The target was NADH-quinone oxidoreductase subunit C from Bacillaceae.

Target sequence: MSEHLLNLVKETIQNQHGEEAVEEADMNFEKPFITIWSEHWTHSLAETLRDGDEFRFDFLSCLTGVDYEEHMEVVYNFYSFPHDQYLYLKVKTPRTSPSVISVQPLWKTANWHEREAYDLLGINFSGHPNLKRILLQDEWEGHPLRKDYVTDKKAMGLE

Starting nanobody, numbered sequentially along the chain: QVQLQESGGGLVQPGGSLRLSCAASGSSFPPDYMGWYRQVPGKERELVATILSSGTTIFADSARGRFTISRGNAKNTVYLQMNNLKPEDTAVYYCWSLWMDSDGEKTWGQGTQVTVSS

In silico complex, binder last:
């Protein structure tokens, strides 16, 4: 069942974006996960995952930004109540001007998690209705969960 | 309905310590985020510390190394332990909380005065 889902999702992505669009497709403890670049994470693909009869991922249980230094990722944990199935999607974005689409229109719980990743890691979520800092104050310098984050005393006027 | 109750402020000598507490009530589940801001009269509120749902903590530079933040086991209470207090720490300290089902607006406490003076 899960290996079949992996192949279906992989094939769906490849049909929409080409055979090389899938960077990684594998099983982790019998749960499928797939890695793609942000240019292949489109509203059309997201709609297909949420609404396609074979997928029906109506629940987004987790959305997390990750800093790998060479690039950043947004990791999505999807679940389908109708099909009792899981999908882990990793979306890679360049570290310079990191950006992915917002999935808030499709999964409303993404709203605050996207703002958290933007606030703390500086990942842009294009199409988010209100993308602004949610935890830190607006004038806060930088994004404290980035691996290159440094308290800059000069920029804060301390030197 | 949703209310934040702050306590623990007061007058303390330089080098002393205070522990601030804030409890959230009026919701059937705990806030997703909690933290502390402070305000010196005539200035904007500034972040002191926040604690993420993961337990990760973030501190302003002025607080780092001297203050710690934690949540209670039920996750509806946040604590700010302030050590080695200095006169420049004198301010009104505001607890805030945010629930994921809100309009993205923080809920604020009434504030508690901390005064560091000899």
């Amino acid at each position: 069942m899960s290996e079949h889902l992996l192949n279906l999702v992989k094939e769906t992505i490849q049909n929409q974006h080409g055979e090389e669009a899938v960077e990684e497709a594998d099983m982790n403890f019998e749960k499928p996960f797939i890695t793609i670049w942000s240019e292949h994470w489109t509203h059309s693909l997201a709609e297909t995952l949420r609404d396609g009869d074979e997928f029906r991922f109506d629940f987004l249980s987790c959305l997390t930004g990750v800093d790998y230094e060479e690039h950043m990722e947004v990791v999505y944990n999807f679940y389908s109540f109708p099909h009792d199935q899981y999908l882990y999607l990793k979306v890679k974005t360049p570290r310079t001007s990191p950006s992915v689409i917002s999935v808030q229109p499709l999964w409303k719980t993404a709203n605050w998690h996207e703002r958290e990743a933007y606030d703390l890691l500086g990942i842009n979520f294009s199409g988010h209705p209100n993308l602004k800092r949610i935890l830190l104050q607006d004038e806060w310098e930088g994004h404290p969960l980035r691996k290159d984050y440094v308290t800059d005393k000069k920029a804060m006027g301390l030197e | 309905q949703v209310q934040l109750q702050e306590s623990g402020g007061g007058l303390v000598q330089p080098g002393g310590s205070l522990r601030l507490s804030c409890a959230a009530s009026g919701s059937s589940f705990p806030p997703d985020y909690m933290g502390w801001y402070r305000q010196v009269p005539g200035k904007e509120r500034e972040l002191v510390a926040t604690i993420l749902s993961s337990g990760t903590t973030i501190f302003a530079d002025s607080a780092r190394g001297r203050f710690t933040i934690s949540r209670g086991n039920a996750k509806n209470t946040v604590y700010l332990q302030m050590n080695n207090l200095k006169p420049e720490d004198t301010a009104v300290y505001y607890c805030w909380s945010l629930w994921m089902d809100s309009d993205g607006e923080k809920t604020w406490g009434q504030g508690t005065q901390v005064t560091v003076s000899s």

All structures and binding outcomes described here were computed, not measured.

## Trial 1: position 58

The variant with Ile58 to Met in the binder's CDR2 was predicted to bind worse than the starting design, which remained the reference. Ile58 had rested against a hydrophobic patch formed by target Leu120, Trp140 and Pro144. The variant could not be placed reliably on the target, so its contacts were unknown. A compact, branched side chain may suit this patch better than flexible methionine.

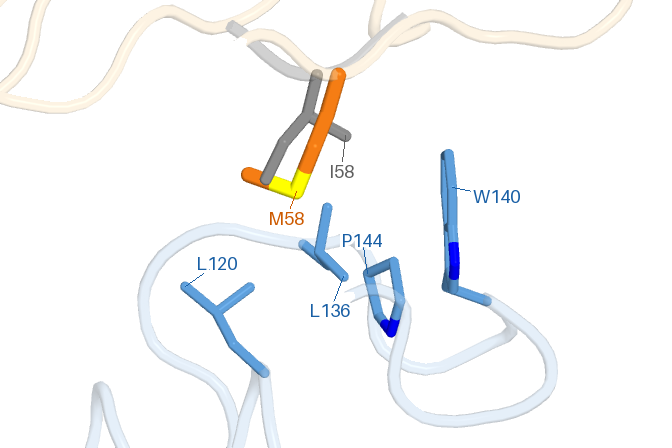
Ile58 to Met, with the old side chain in gray, the new one in orange, and target Leu120, Leu136, Trp140 and Pro144 in blue. Dashes in these pictures mark polar contacts in a single prediction; a bond that most other predictions lack is treated as absent in the text.

## Trial 2: position 33

With Tyr33 to His in CDR1, the modelled association improved. Tyrosine had lain against target Glu116 and Leu135, whereas histidine kept the leucine contact and formed a hydrogen bond to Glu116. The smaller ring probably positioned a donor better for the carboxylate. Binder Arg64 and Met100 also gained contacts with target Thr151 and Glu116, respectively, and binder Lys106 bonded to the target backbone at Leu135. This variant became the reference.

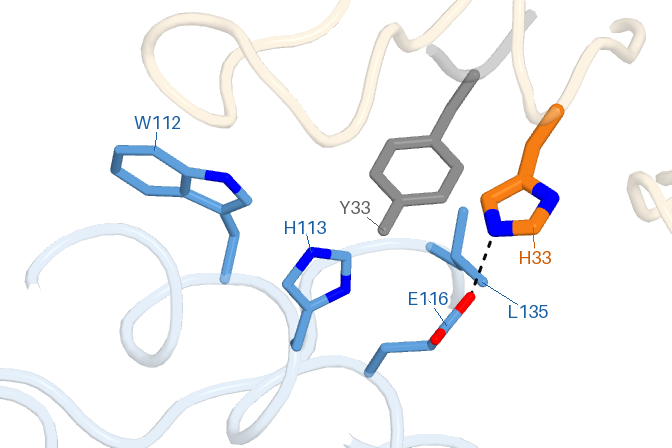
Tyr33 to His beside target Trp112, His113, Glu116 and Leu135.

## Trial 3: positions 28, 102 and 104

This trial examined Ser28 to Ile in CDR1, with Ser102 to Glu and Gly104 to Ile in CDR3. Predicted binding was enhanced. Position 28 made no lasting contact in either form. Glu102 packed against target Asn111 and Trp112, where the shorter serine had only grazed Trp112. Ile104 kept a marginal contact with that tryptophan alone.

Binder Leu98 and Ile58 gained contacts with target Trp112 and Leu136, respectively, although binder Lys106 lost its hold on target Leu135 and binder Glu44 approached the like-charged target Glu139. Fuller packing around Trp112 may have helped, but no replacement was tested alone. All three entered the reference.

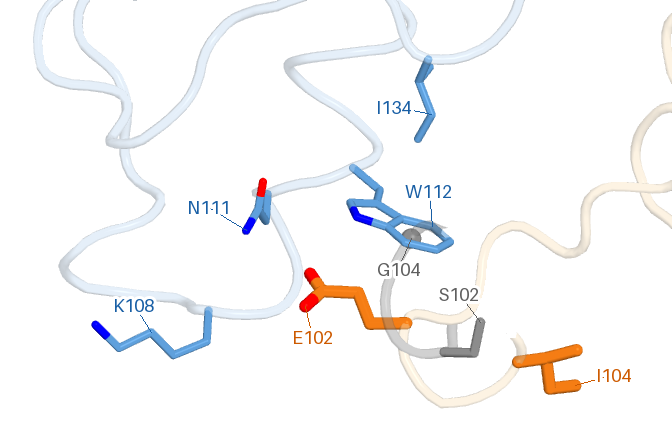
Ser102 to Glu and Gly104 to Ile, with target Lys108, Asn111, Trp112 and Ile134.

## Trial 4: positions 56 and 101

For Thr56 to Lys in CDR2 with Asp101 to Asn in CDR3, the predicted outcome was essentially no change in affinity. The longer lysine lay against target Leu145, which threonine had scarcely reached, while position 101 stayed at the fringe of target Trp112. The added contact brought no evident net benefit, and the reference was kept.

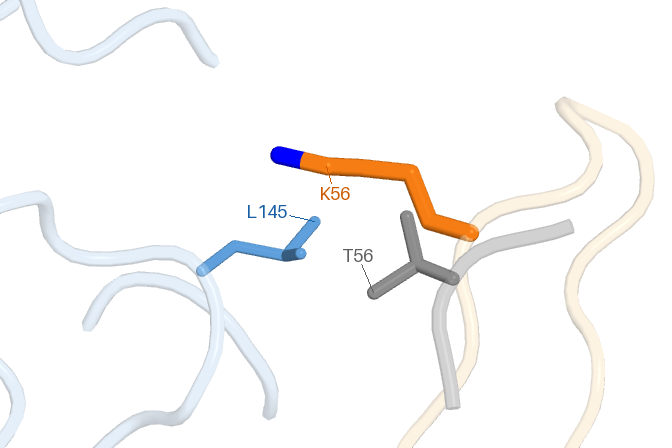
Thr56 to Lys beside target Leu145.

## Trial 5: positions 96, 101 and 102

With Trp96 to Tyr, Asp101 to Val and Glu102 to Met, all in CDR3, the binder was predicted to bind far less tightly. Tyr96 only brushed target Leu135, against which the larger indole had packed. Val101 had no stable contact, and Met102 gave up the packing on target Asn111 and Trp112. Binder Ile58 also lost target Leu136. These losses apparently outweighed a hydrogen bond gained between binder Tyr37 and the target backbone at Gln137. The reference stood.

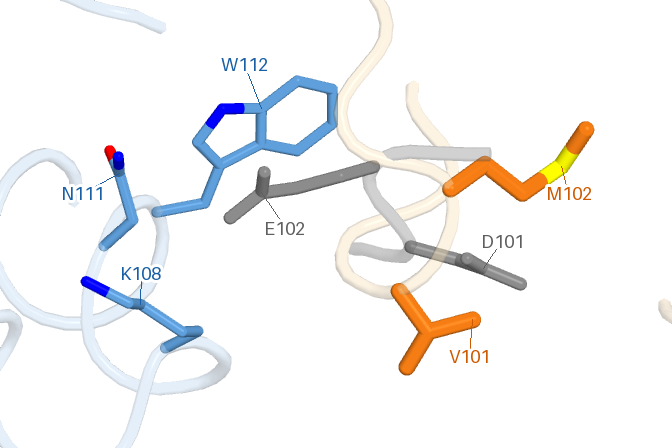
Glu102 to Met and Asp101 to Val, with target Lys108, Asn111 and Trp112.

## Trial 6: positions 56, 100 and 104

The variant combining Thr56 to Ile in CDR2 with Met100 to Tyr and Ile104 to Gly in CDR3 was computed to bind much worse and was dropped. Ile56 packed against target Leu145, and Gly104 made only faint contacts. Tyr100 retained methionine's contacts with target Trp112 and His113 and exchanged packing on Glu116 for a hydrogen bond. However, binder Leu98 and Glu102 both lost their packing on target Trp112, and Glu102 also left target Asn111. A rigid ring at 100 or a more flexible backbone at 104 may have unsettled the loop.

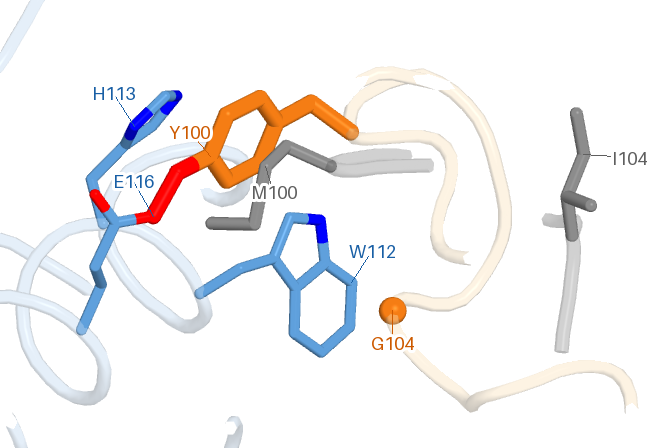
Met100 to Tyr and Ile104 to Gly, with target Trp112, His113 and Glu116.

## Trial 7: positions 101 and 102

With Asp101 to Leu and Glu102 to Ser in CDR3, the modelled association deteriorated. Leu101 reached target Thr109 and His113, where aspartate had only skimmed Trp112, but Ser102 lost the packing on target Asn111 and Trp112. Binder Glu105 gained contact with target Trp112 and a salt bridge to Arg115, and binder Lys106 met target Leu135. Given these gains, the contacts did not readily explain the decline. Neither replacement was kept.

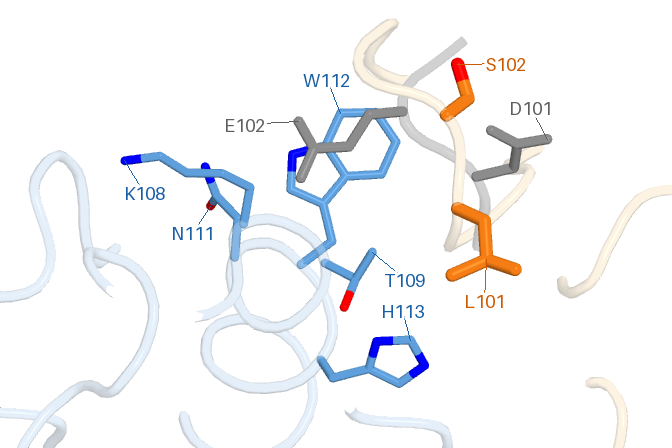
Glu102 to Ser and Asp101 to Leu, with target Thr109, Asn111, Trp112 and His113.

## Trial 8: positions 98 and 102

Here Leu98 to Gly and Glu102 to Arg were examined in CDR3. Predicted binding was greatly diminished, and the reference was retained. Leu98 had bridged target Trp112, Ile134 and Leu135, while Glu102 had met target Asn111 and Trp112. No dependable complex was obtained for the variant. Removing a central hydrophobic side chain was a plausible cause, although the charge reversal at 102 could also have contributed.

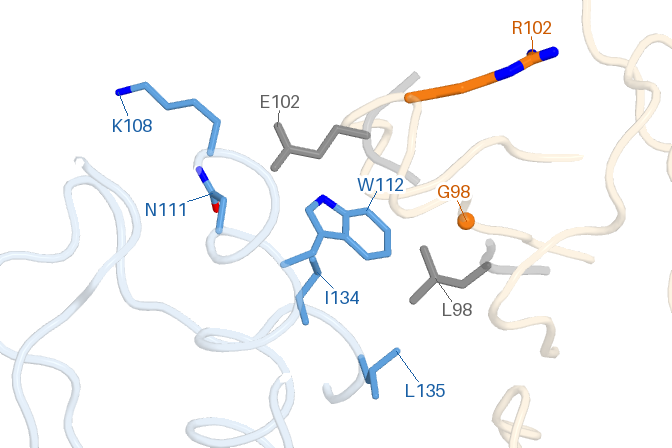
Glu102 to Arg and Leu98 to Gly, with target Lys108, Asn111, Trp112, Ile134 and Leu135.

## Trial 9: positions 58, 101 and 102

For Ile58 to Leu in CDR2, with Asp101 to Glu and Glu102 to Ile in CDR3, the prediction was a large loss of affinity. Leu58 kept target Pro144 but lost Leu136 and Trp140, suggesting that shape mattered as well as hydrophobicity. Glu101 only grazed target Ser61 and His113, and Ile102 lost its predecessor's contacts. Binder Asp103 gained packing and a hydrogen bond with target Trp112, evidently without compensating. The set was discarded.

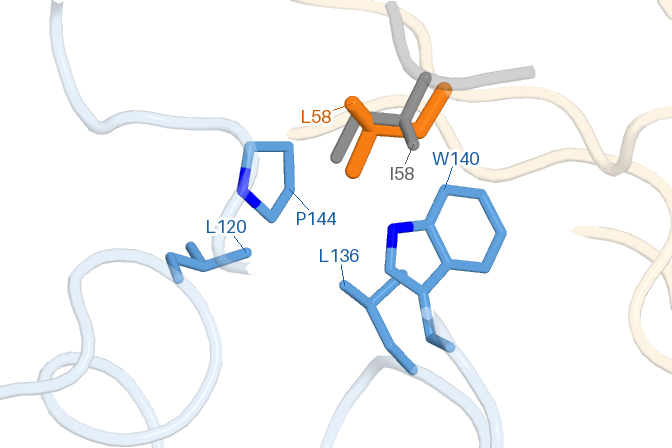
Ile58 to Leu beside target Leu120, Leu136, Trp140 and Pro144.

## Trial 10: positions 102 and 106

With Glu102 to Arg and Lys106 to Val in CDR3, the binder was expected to bind much less tightly, so the reference was unchanged. Glu102 had packed against target Asn111 and Trp112, while Lys106 had lightly touched target Ile134 and Leu135. The variant's placement was too uncertain to assign contacts. Arg102 had now appeared in two large losses, but each time with another replacement.

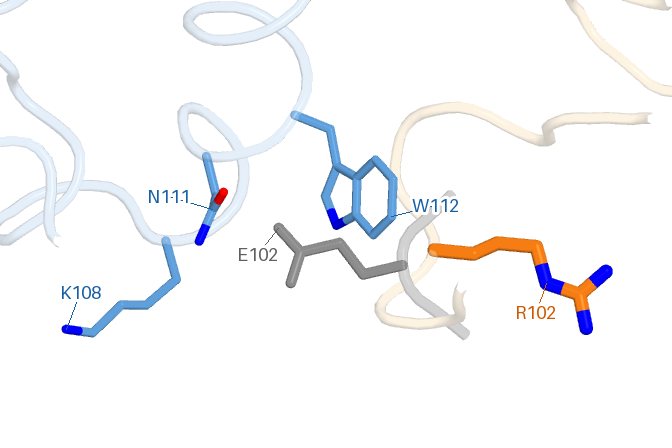
Glu102 to Arg beside target Lys108, Asn111 and Trp112.

## Trial 11: positions 52 and 59

The CDR2 variant with Leu52 to Phe and Phe59 to Pro was predicted to bind far worse and was not carried forward. Leu52 had fitted against target Leu120 and Leu145, and Phe59 had just reached target Trp140. No reliable binding geometry emerged. Phenylalanine may have crowded the leucine patch, or proline, which lacks a backbone amide hydrogen, may have distorted the binder.

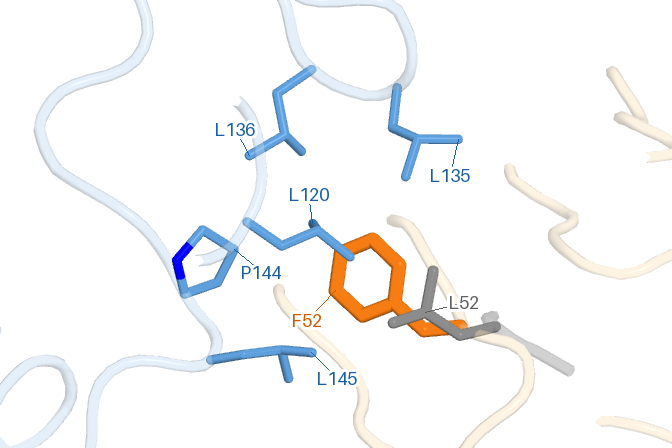
Leu52 to Phe beside target Leu120, Leu135, Leu136, Pro144 and Leu145.

## Trial 12: positions 59 and 102

With Phe59 to Met in CDR2 and Glu102 to Gly in CDR3, the computed association improved. Met59, like phenylalanine, only brushed target Trp140. Gly102 surrendered the packing on target Asn111 and Trp112, but binder Glu105 now lay against that tryptophan and formed a salt bridge with target Arg115. Glycine may have let the loop adopt this arrangement more comfortably. The same Glu105 contacts had accompanied a decline in trial 7, however, and the role of Met59 was not isolated. Both replacements entered the reference.

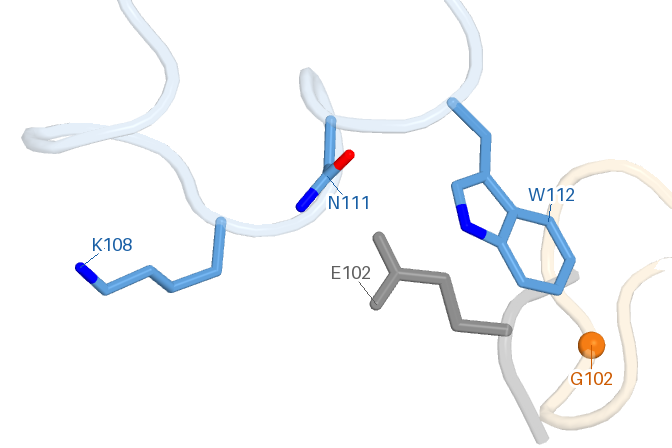
Glu102 to Gly beside target Lys108, Asn111 and Trp112.

## Trial 13: positions 56, 104 and 106

This trial examined Thr56 to Ile in CDR2, with Ile104 to Leu and Lys106 to Phe in CDR3. Predicted binding was sharply diminished. Ile56 again packed against target Leu145, and position 104 remained marginal. Phe106, lacking a side-chain donor, lost lysine's hydrogen bond to the target backbone at Ile134. Binder Leu98 also lost target Leu135, and binder Glu105 lost both its packing and its salt bridge, suggesting a wider disturbance of CDR3. The reference stood.

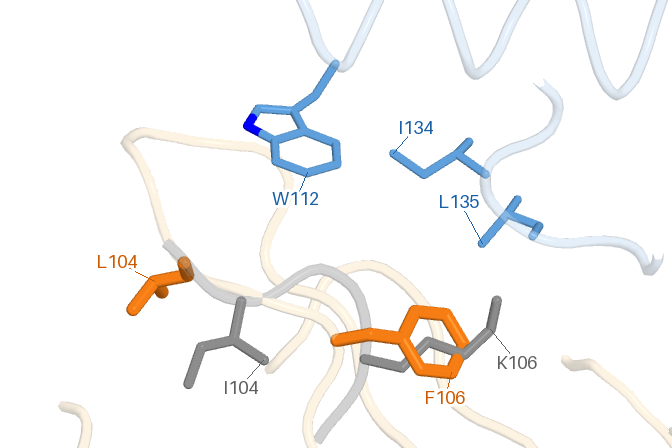
Lys106 to Phe and Ile104 to Leu, with target Trp112, Ile134 and Leu135.

## Trial 14: position 100

For Met100 to His in CDR3, the predicted outcome was a large loss of affinity. Methionine had spanned target Trp112, His113 and Glu116, whereas histidine reached only Trp112. Binder Glu105 lost its interactions with target Trp112 and Arg115, and binder Leu52 left target Leu145. A flexible, nonpolar chain probably followed this helix better than a ring, consistent with tyrosine in trial 6. Met100 was retained.

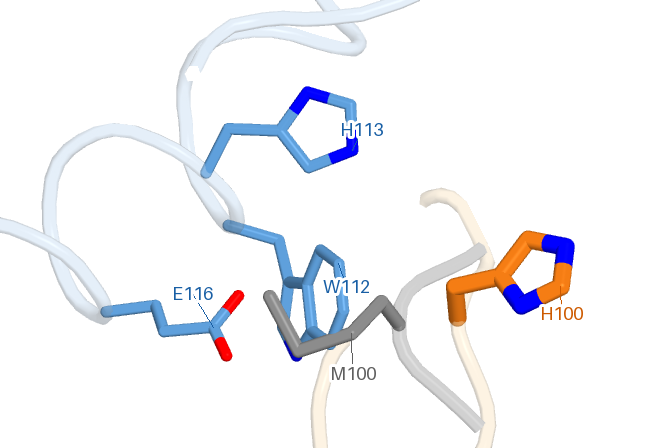
Met100 to His beside target Trp112, His113 and Glu116.

## Trial 15: positions 59 and 102

With Met59 to Ala in CDR2 and Gly102 to Gln in CDR3, the binder was predicted to bind less tightly. Ala59 still grazed target Trp140, while Gln102 had no persistent contact. Binder Asp101 and Lys106 gained hydrogen bonds to target His113 and the Leu135 backbone, respectively. Against this, binder Arg45 lost its backbone hydrogen bond to target Gln137, and binder Leu98 and Glu105 lost packing on target Leu135 and Trp112, respectively. The effect thus seemed largely indirect, and the reference was kept.

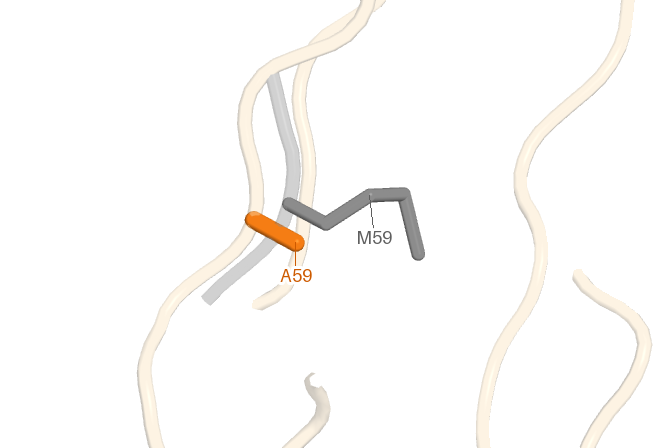
Met59 to Ala, with no target residue near enough to be drawn.

## Final design and target preferences

The best design came from trial 12 and was predicted to bind far better than the start, with a confidently modelled interface. It carried Ser28 to Ile, Tyr33 to His, Phe59 to Met, Ser102 to Gly and Gly104 to Ile.

Final sequence: QVQLQESGGGLVQPGGSLRLSCAASGSIFPPDHMGWYRQVPGKERELVATILSSGTTIMADSARGRFTISRGNAKNTVYLQMNNLKPEDTAVYYCWSLWMDGDIEKTWGQGTQVTVSS

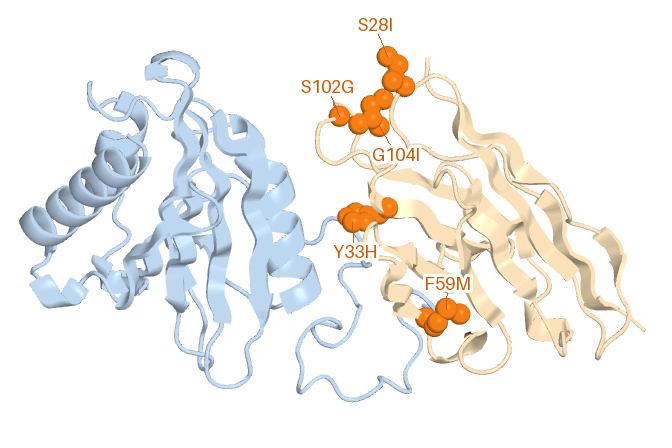
The final complex, with the target in pale blue, the binder in pale orange and side chains that differ from the start as orange spheres.

The predictions favored closely fitted hydrophobic side chains. Binder Leu52 and Ile58 covered target Leu120, Leu136, Trp140, Pro144 and Leu145, while binder Trp96, Leu98 and Met100 covered target Ile134, Leu135 and the helix bearing Trp112. In the binder's framework, Tyr37, Arg45 and Leu47 held target Gln137, and Arg64 met target Thr151.

Among polar groups, the predictions favored binder His33 facing target Glu116, the only improvement traced to a single replacement. The best design also had an acid at 105 opposite target Arg115 and a donor at 106 for the target backbone at Ile134. It carried glycine at 102, although that position was never varied alone.

The clearest replacements to avoid were methionine at 58 and histidine at 100. Combinations that shrank 96 or 98, enlarged 52 alongside proline at 59, placed arginine at 102 or made 106 hydrophobic were also disfavored. Extra contacts at binder positions 56 and 101 never accompanied a predicted gain, so the predictions favored preserving the central packing over extending its edges.